Mutating a minibinder against a Frankia universal stress protein

The target was a universal stress protein from an unclassified Frankia, or possibly one domain of it.

Target sequence: MSMTGASAVPPDSRGGWPRHLLVATDFSGGAAQVGVALAPRDARRILVHSTVVIGENLMRMSGVEEDAIALLRSVQLEQARARIEGIADALDPAPHEVVVESGRPEVRVPELARRRADLVVVGTHGMSGVRQAVLGSVAQQVLRRAPCDVLVVRGRGLPGPVTSSG

Starting binder sequence: EIIIYFAHKSDDVEELIDKFLKILKKLKGKDVKVILYYKGHPDPITLDFKFKNEEEREEKIKELKEKLKK

Co-folded model of the target and the binder:
Amino acid sequence: MSMTGASAVPPDSRGGWPRHLLVATDFSGGAAQVGVALAPRDARRILVHSTVVIGENLMRMSGVEEDAIALLRSVQLEQARARIEGIADALDPAPHEVVVESGRPEVRVPELARRRADLVVVGTHGMSGVRQAVLGSVAQQVLRRAPCDVLVVRGRGLPGPVTSSG
Amino acid sequence: EIIIYFAHKSDDVEELIDKFLKILKKLKGKDVKVILYYKGHPDPITLDFKFKNEEEREEKIKELKEKLKK
Repeated sequence: MSMTGASAVPPDSRGGWPRHLLVATDFSGGAAQVGVALAPRDARRILVHSTVVIGENLMRMSGVEEDAIALLRSVQLEQARARIEGIADALDPAPHEVVVESGRPEVRVPELARRRADLVVVGTHGMSGVRQAVLGSVAQQVLRRAPCDVLVVRGRGLPGPVTSSG
Repeated sequence: EIIIYFAHKSDDVEELIDKFLKILKKLKGKDVKVILYYKGHPDPITLDFKFKNEEEREEKIKELKEKLKK
């Protein structure tokens, strides 16, 4: 797959979908195991976490220098990466790549999918986790904005990360 | 119970059905409720698949295919 320019992932064929899976997760990892199991074992899998850095906008509005803001962002992203990599280590099949970045997930996930995915999987707990019948706003926006098919998974009692060899 | 929201981004019904079946196969043996968003249909479609009623699965898929083709 070419990552130069803004080319879309090619249309799926009946024998080859999904081939480029993007699984968006939060620190709970709730839907991550179901997500990675949805594709054939030889499909490429990216586990992504995108989050808004706590306090960044308030600091900027209060006149805090960008160097200090950038340091806070790097610390928070490093902490997030460690937690997400822990989740990835427990998944089967393991993802080929882990992406941890700052930004609103409803913007960043569709942008990454445009270049790298033919299926996006999102867990409702990873996006909002409100009431059982309510789809969170981030998941709704991903459903609307992604350029490829989207699956939002919600449920109790999903298999643990190490039992995906079905 | 697993609840799935599936959004299909084209109006190709055969592609939708093929993809949907692939997803359901990975969730075999579980009670699954699906809310389907299909570009060619104005409202989401709700389907219930009970583990105890696997024989009804094929009938529901056939009905879905006919409904989507109009």

Nothing was measured in a lab, so every structure and outcome here is a computed prediction.

Round 1 made the binder mutations E1->L, I4->A, I23->A and K30->Y. E1 had grazed target R154 to R156, I4 and I23 had rested on target L151, I23 also on W17, and K30 on P159. Binding-wise, the variant was predicted to be badly impaired. L1 changed little and Y30 met target G160, but both alanines made only faint contacts. Removing hydrophobic bulk around L151 was the likeliest cost.

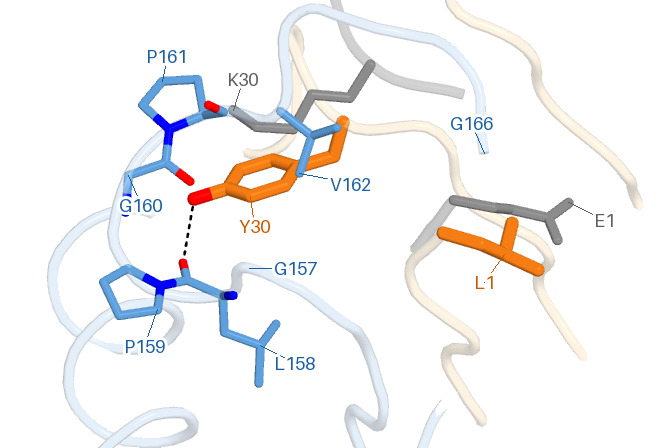
Binder K30->Y and E1->L near target G157 to V162, with old side chains gray, new ones orange and target residues blue. In every panel, a dashed line is a polar contact in that particular model; the discussion ignores those that don't recur across predictions.

Round 2 returned to the starting design, still the current lead, with E1->A, F6->Q, D18->E and L27->I. Besides E1's light contacts, only F6 had engaged the target, at D149 and L151. For this variant, the predicted affinity declined steeply. The binder shifted: Q6 hydrogen-bonded to the backbone of target L143, E18 reached R14, and the first strand lost its backbone bond to R154. Replacing an aromatic ring with a polar amide may have unsettled the strand pairing.

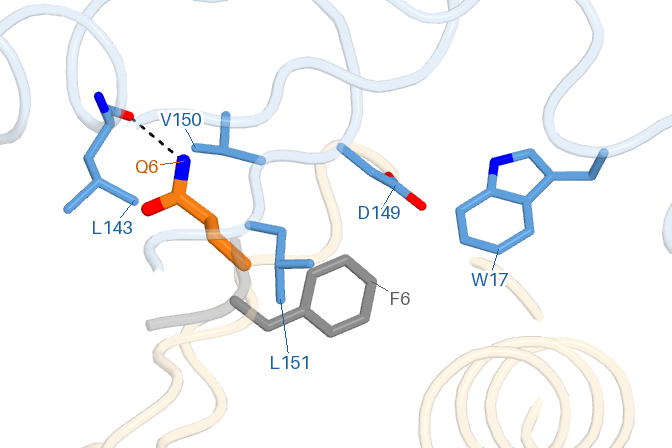
Binder F6->Q with target W17, L143 and D149 to L151.

Round 3 tried I2->F and K22->R. I2 had lain against target L158, while K22 had brushed G15 and W17. Benchmarked against the current lead, the variant ranked about equally for predicted binding. F2 only skimmed target R154 and R22 only skimmed W17, suggesting that both positions were peripheral.

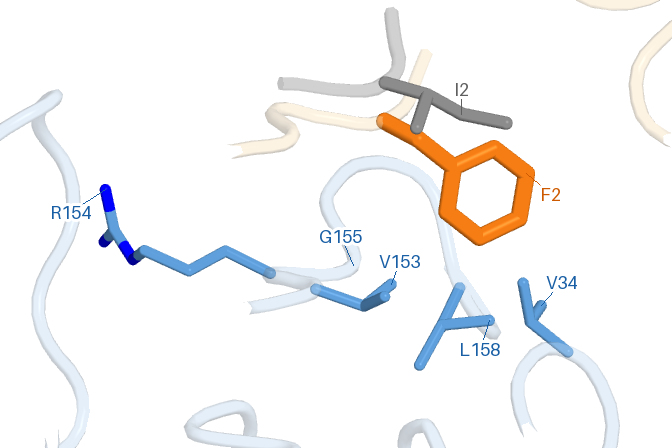
Binder I2->F with target V34, V153 to G155 and L158.

Round 4 introduced E14->R and L27->E, at two helix positions without lasting target contacts. The computed verdict was strongly detrimental. Neither new residue engaged the target, so the contacts did not explain the drop. A charge in place of leucine may have disturbed the binder's own packing.

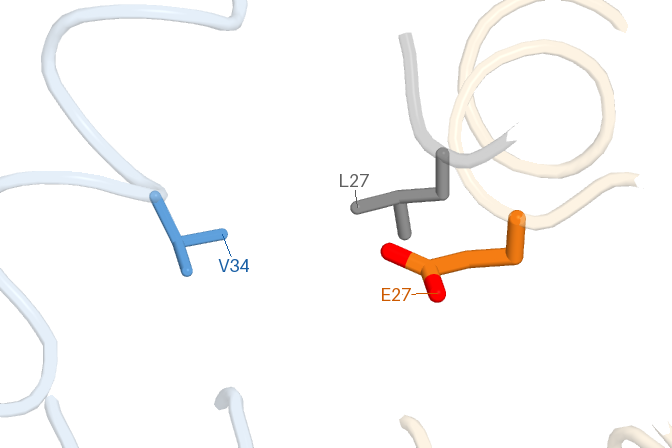
Binder L27->E with target V34.

Round 5 combined E1->H, I4->V, A7->V and K9->Y. E1 had grazed the target and I4 had met L151. A7 had paired with the backbone of target V150, while K9 had hydrogen-bonded to the backbones of L143, R144 and A146. Binding-wise, the variant was modelled as impaired. V4 kept L151 and V7 added L143, but Y9 lay along target A146 to C148 without lysine's side-chain bonds. Those probably mattered, since an ammonium group suits the free carbonyls at a helix end.

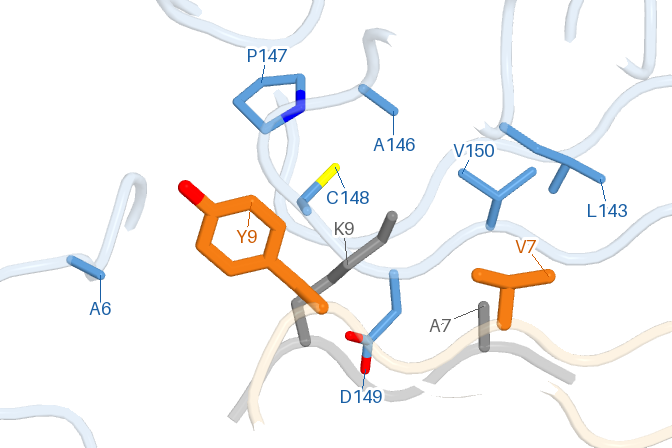
Binder K9->Y and A7->V with target L143 and A146 to V150.

Round 6 paired K9->Y with K19->Y. K9 had capped that target helix, and K19 had touched target D12 and W17 and formed a salt bridge with D149. The predicted affinity of this variant fell sharply. Y9 kept only the L143 bond of the cap, while Y19 gave up the salt bridge and spread over target W17, P18, P40 and L119. The new packing apparently could not offset losing both lysines.

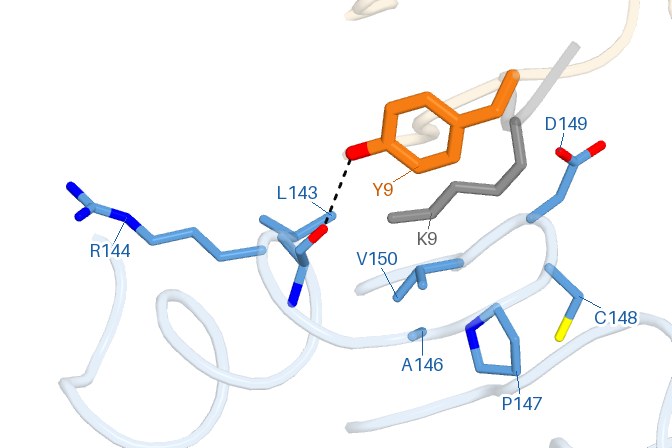
Binder K9->Y with target L143, R144 and A146 to V150.

Round 7 tested I4->A, E14->D, K22->A and L27->A. Of the old residues, only I4 had made firm contact, with target L151. Set against the current lead, the variant ranked far lower for predicted binding. A4 hardly reached target L151 to V153, and A22 and A27 made only glancing contacts. As in round 1, alanine seemed too small for position 4, though trimming L27 may also have hurt.

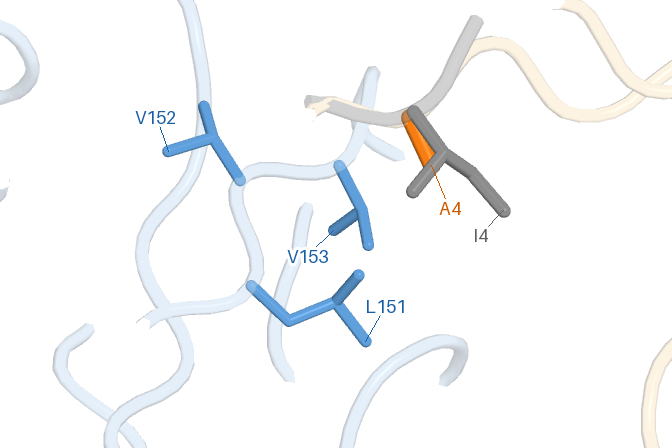
Binder I4->A with target L151, V152 and V153.

Round 8 brought E1->G, A7->T, K9->L and D18->E. E1 had touched the target lightly and D18 not steadily, while A7 had paired with V150 and K9 had capped the helix. The predicted effect was detrimental. T7 kept the pairing and E18 gained a salt bridge to target R14, but L9 rested on P147 and C148 with no side-chain hydrogen bonds. Losing the cap again looked costly.

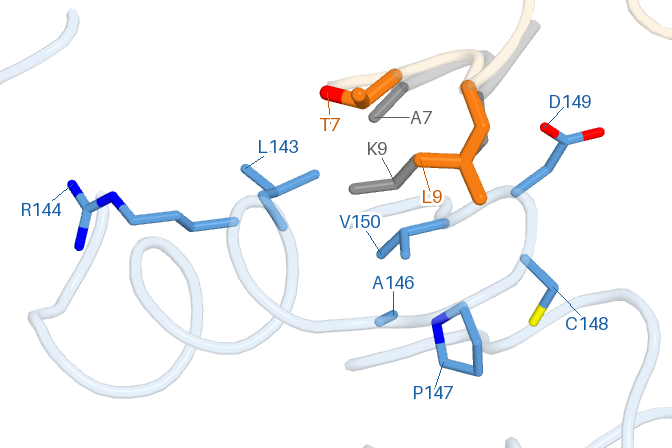
Binder K9->L and A7->T with target L143, R144 and A146 to V150.

Round 9 made I4->V, H8->K, K9->Y and K19->I. I4 had met target L151, and the other three had all bonded to target D149. In binding terms, the variant was predicted to be severely impaired. It had no reliable placement on the target, so its contacts could not be read. Changing all three partners of D149 at once was a plausible cause.

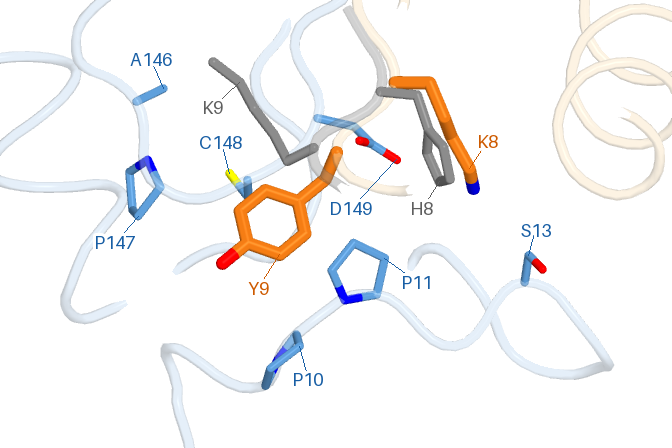
Binder K9->Y and H8->K with target P10, P11, S13 and A146 to D149.

Round 10 tried F6->L and A7->M. F6 had covered target D149 and L151, and A7 had offered its backbone to V150. For this variant, the expected affinity declined. M7 added contact with target L143, while L6 kept L151 but lost D149. Leucine may have covered this surface less well than a flat ring.

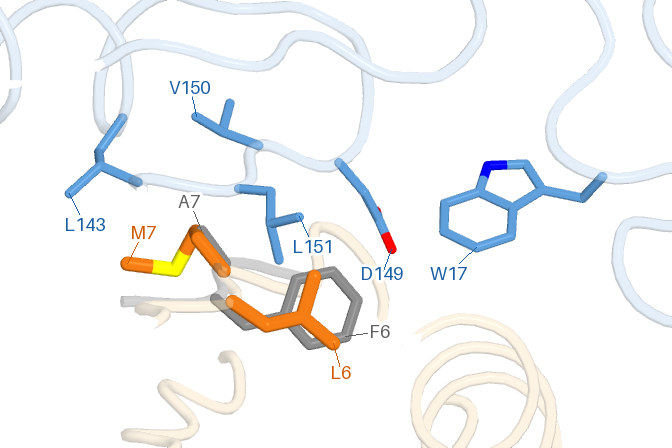
Binder F6->L and A7->M with target W17, L143 and D149 to L151.

Round 11 combined A7->E, at the residue paired with target V150, and K19->S, at the salt bridge to target D149. Compared with the current lead, the variant ranked lower for predicted binding. E7 kept the pairing and reached target L143. S19 still touched W17 but lost the salt bridge, and was probably too small to compensate through packing.

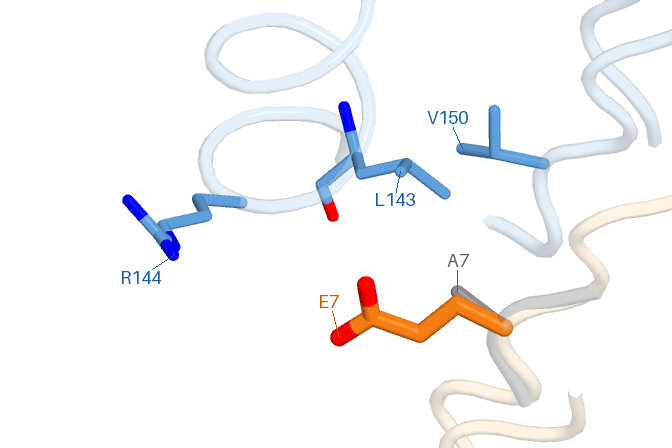
Binder A7->E with target L143, R144 and V150.

Round 12 tested E15->N and K19->Y. E15 had brushed target D12, and K19 had contacted D12, W17 and D149. The computed verdict was roughly inconsequential. N15 settled on target W17, and Y19 lay against W17, P18, L38 and L119. Broad aromatic packing seemed able to replace the salt bridge here, which pointed toward K9->Y as the main problem in round 6.

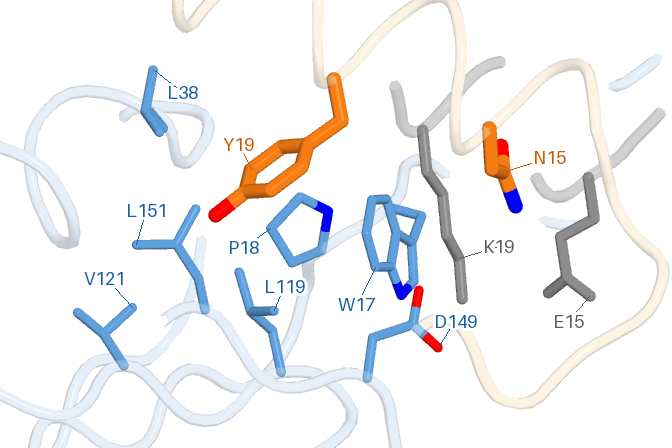
Binder K19->Y and E15->N with target W17, P18, L38, L119, D149 and L151.

Round 13 introduced K9->N and L27->A. K9 had capped the target helix, and L27 had lacked a stable target contact. Binding-wise, the variant was modelled as greatly impaired. N9 bonded to the backbone of target P147 instead of L143, R144 and A146, and A27 just grazed L38. Asparagine was probably too short to form the cap, though the smaller residue at 27 could have shared the blame.

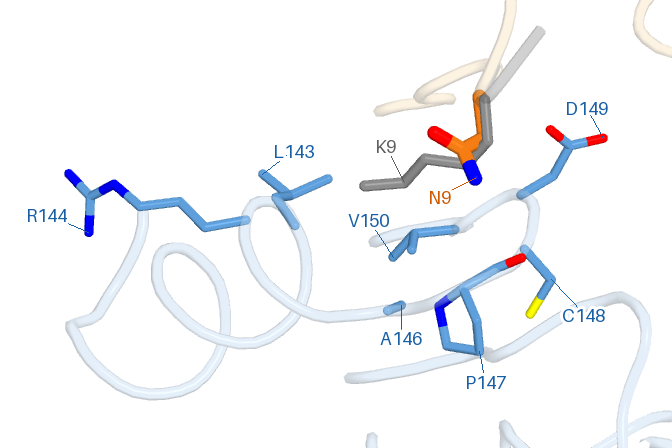
Binder K9->N with target L143, R144 and A146 to V150.

Round 14 made I4->L, A7->E, K19->R and I35->E. I4 had met target L151, A7 had paired with V150, K19 had bridged to D149, and I35 had made no steady contact. For this variant, the predicted affinity improved, and it became the current lead with all four mutations. L4 spanned target L151 and V153, E7 reached L143, and R19 kept both W17 and the salt bridge. E35 stayed off the interface, while the unchanged L27 now leaned on target L38. Fuller packing with the charge pair preserved was a likely reason, but no mutation could be credited alone.

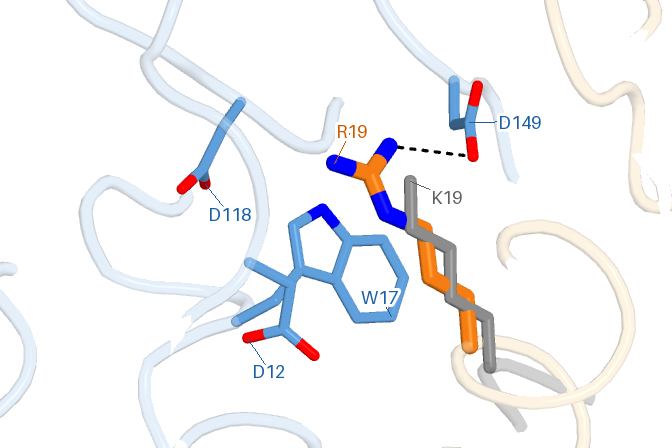
Binder K19->R with target D12, W17, D118 and D149.

Round 15 added L27->F and K30->E. In the current lead, L27 had rested on target L38, and K30 had no persistent contact. Benchmarked against that design, the variant ranked higher for predicted binding, and both mutations were carried forward. F27 packed against target V34, while E30 remained free. The larger ring plausibly filled this hydrophobic patch better, although the charge reversal may have contributed.

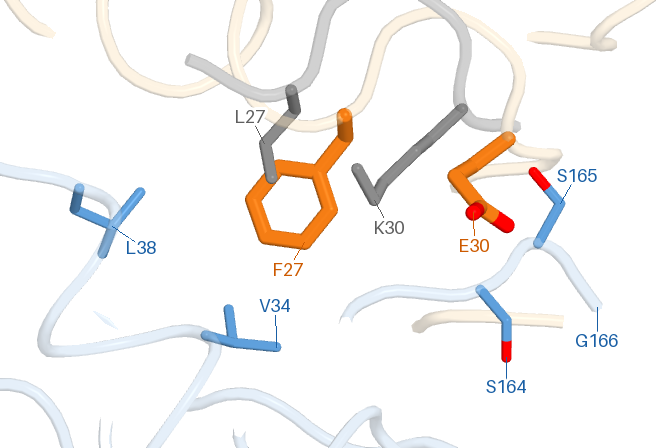
Binder L27->F and K30->E with target V34, L38 and S164 to G166.

Round 16 tried I2->M and I3->T. I2 had skimmed target V153 and R154, and I3 had paired with the R154 backbone. The predicted effect was negligible, so the current lead stayed. M2 reached target V153 and P159, and T3 kept the pairing. A bond made through the backbone presumably depended little on this side-chain swap.

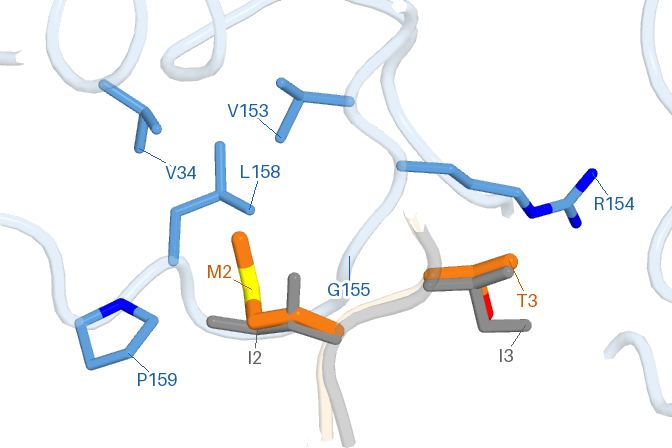
Binder I2->M and I3->T with target V34, V153 to G155, L158 and P159.

Round 17 combined I2->M, Y5->L, R19->A and I23->L. I2 had made only light contacts, while Y5 had covered target L135 and V152, R19 had bridged to D149, and I23 had met W17 and L151. Binding-wise, the variant was predicted to be impaired. M2 reached target V34 and R156, L5 traded L135 for L143, A19 lost the salt bridge, and L23 traded L151 for L38. Any of the three losses could have been responsible.

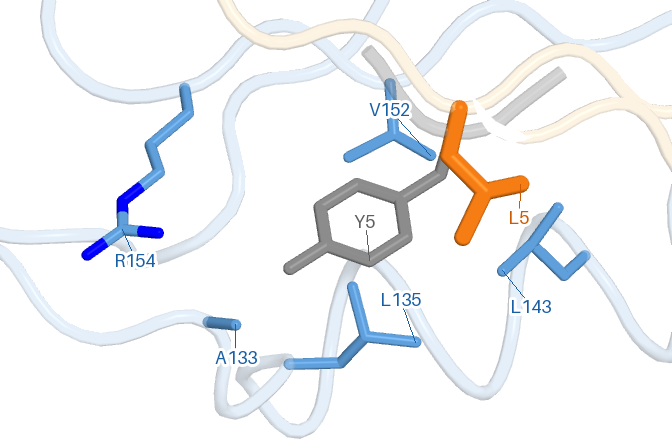
Binder Y5->L with target A133, L135, L143, V152 and R154.

Round 18 tested I2->P, Y5->F, R19->Y and E30->N. Y5 had engaged target L135 and V152, and R19 had engaged W17 and D149, while I2 and E30 had contributed little or no contact. The expected affinity of this variant dropped steeply. No dependable bound arrangement emerged, so contacts offered no explanation. Proline, which lacks a backbone NH, may have disrupted the first strand.

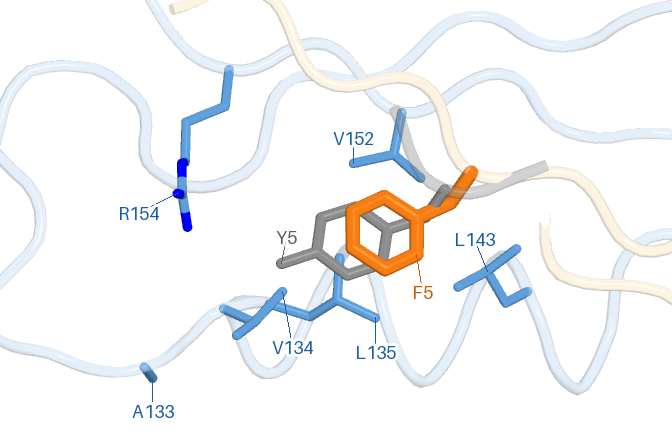
Binder Y5->F with target A133 to L135, L143, V152 and R154.

The best design overall came from round 15 and carried I4->L, A7->E, K19->R, L27->F, K30->E and I35->E. Its interface was modelled with confidence, and it ranked far above the start for predicted binding.

Final binder sequence: EIILYFEHKSDDVEELIDRFLKILKKFKGEDVKVELYYKGHPDPITLDFKFKNEEEREEKIKELKEKLKK

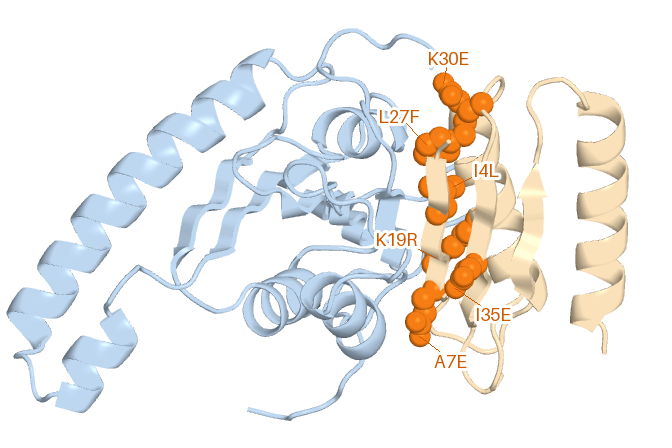
The final complex, with the target pale blue, the binder pale orange and the mutated side chains as orange spheres.

For this target, the predictions favored a binder strand pairing through positions 3, 5 and 7 with the backbones of target R154, V152 and V150. Along it, they favored leucine at 4 against target L151 and V153, tyrosine at 5 over L135, phenylalanine at 6 over W17 and D149 to L151, and histidine at 8 bonding to D149. Lysine at 9 capped the target helix, and every variant that replaced it fared worse.

On the binder helix, position 19 did best with arginine, which met target W17 and D149, though tyrosine was tolerated in one pairing. Hydrophobic residues suited 23, against target W17 and L151, and 27, where phenylalanine reached V34. Positions 2, 3 and 22 accepted some substitutions. Because mutations always came in groups, the warnings remained inferences: the predictions disfavored losing K9 or the ring at 6, alanine at 4, 23 or 27, small residues at 19, a charge at 27 and proline in the pairing strand.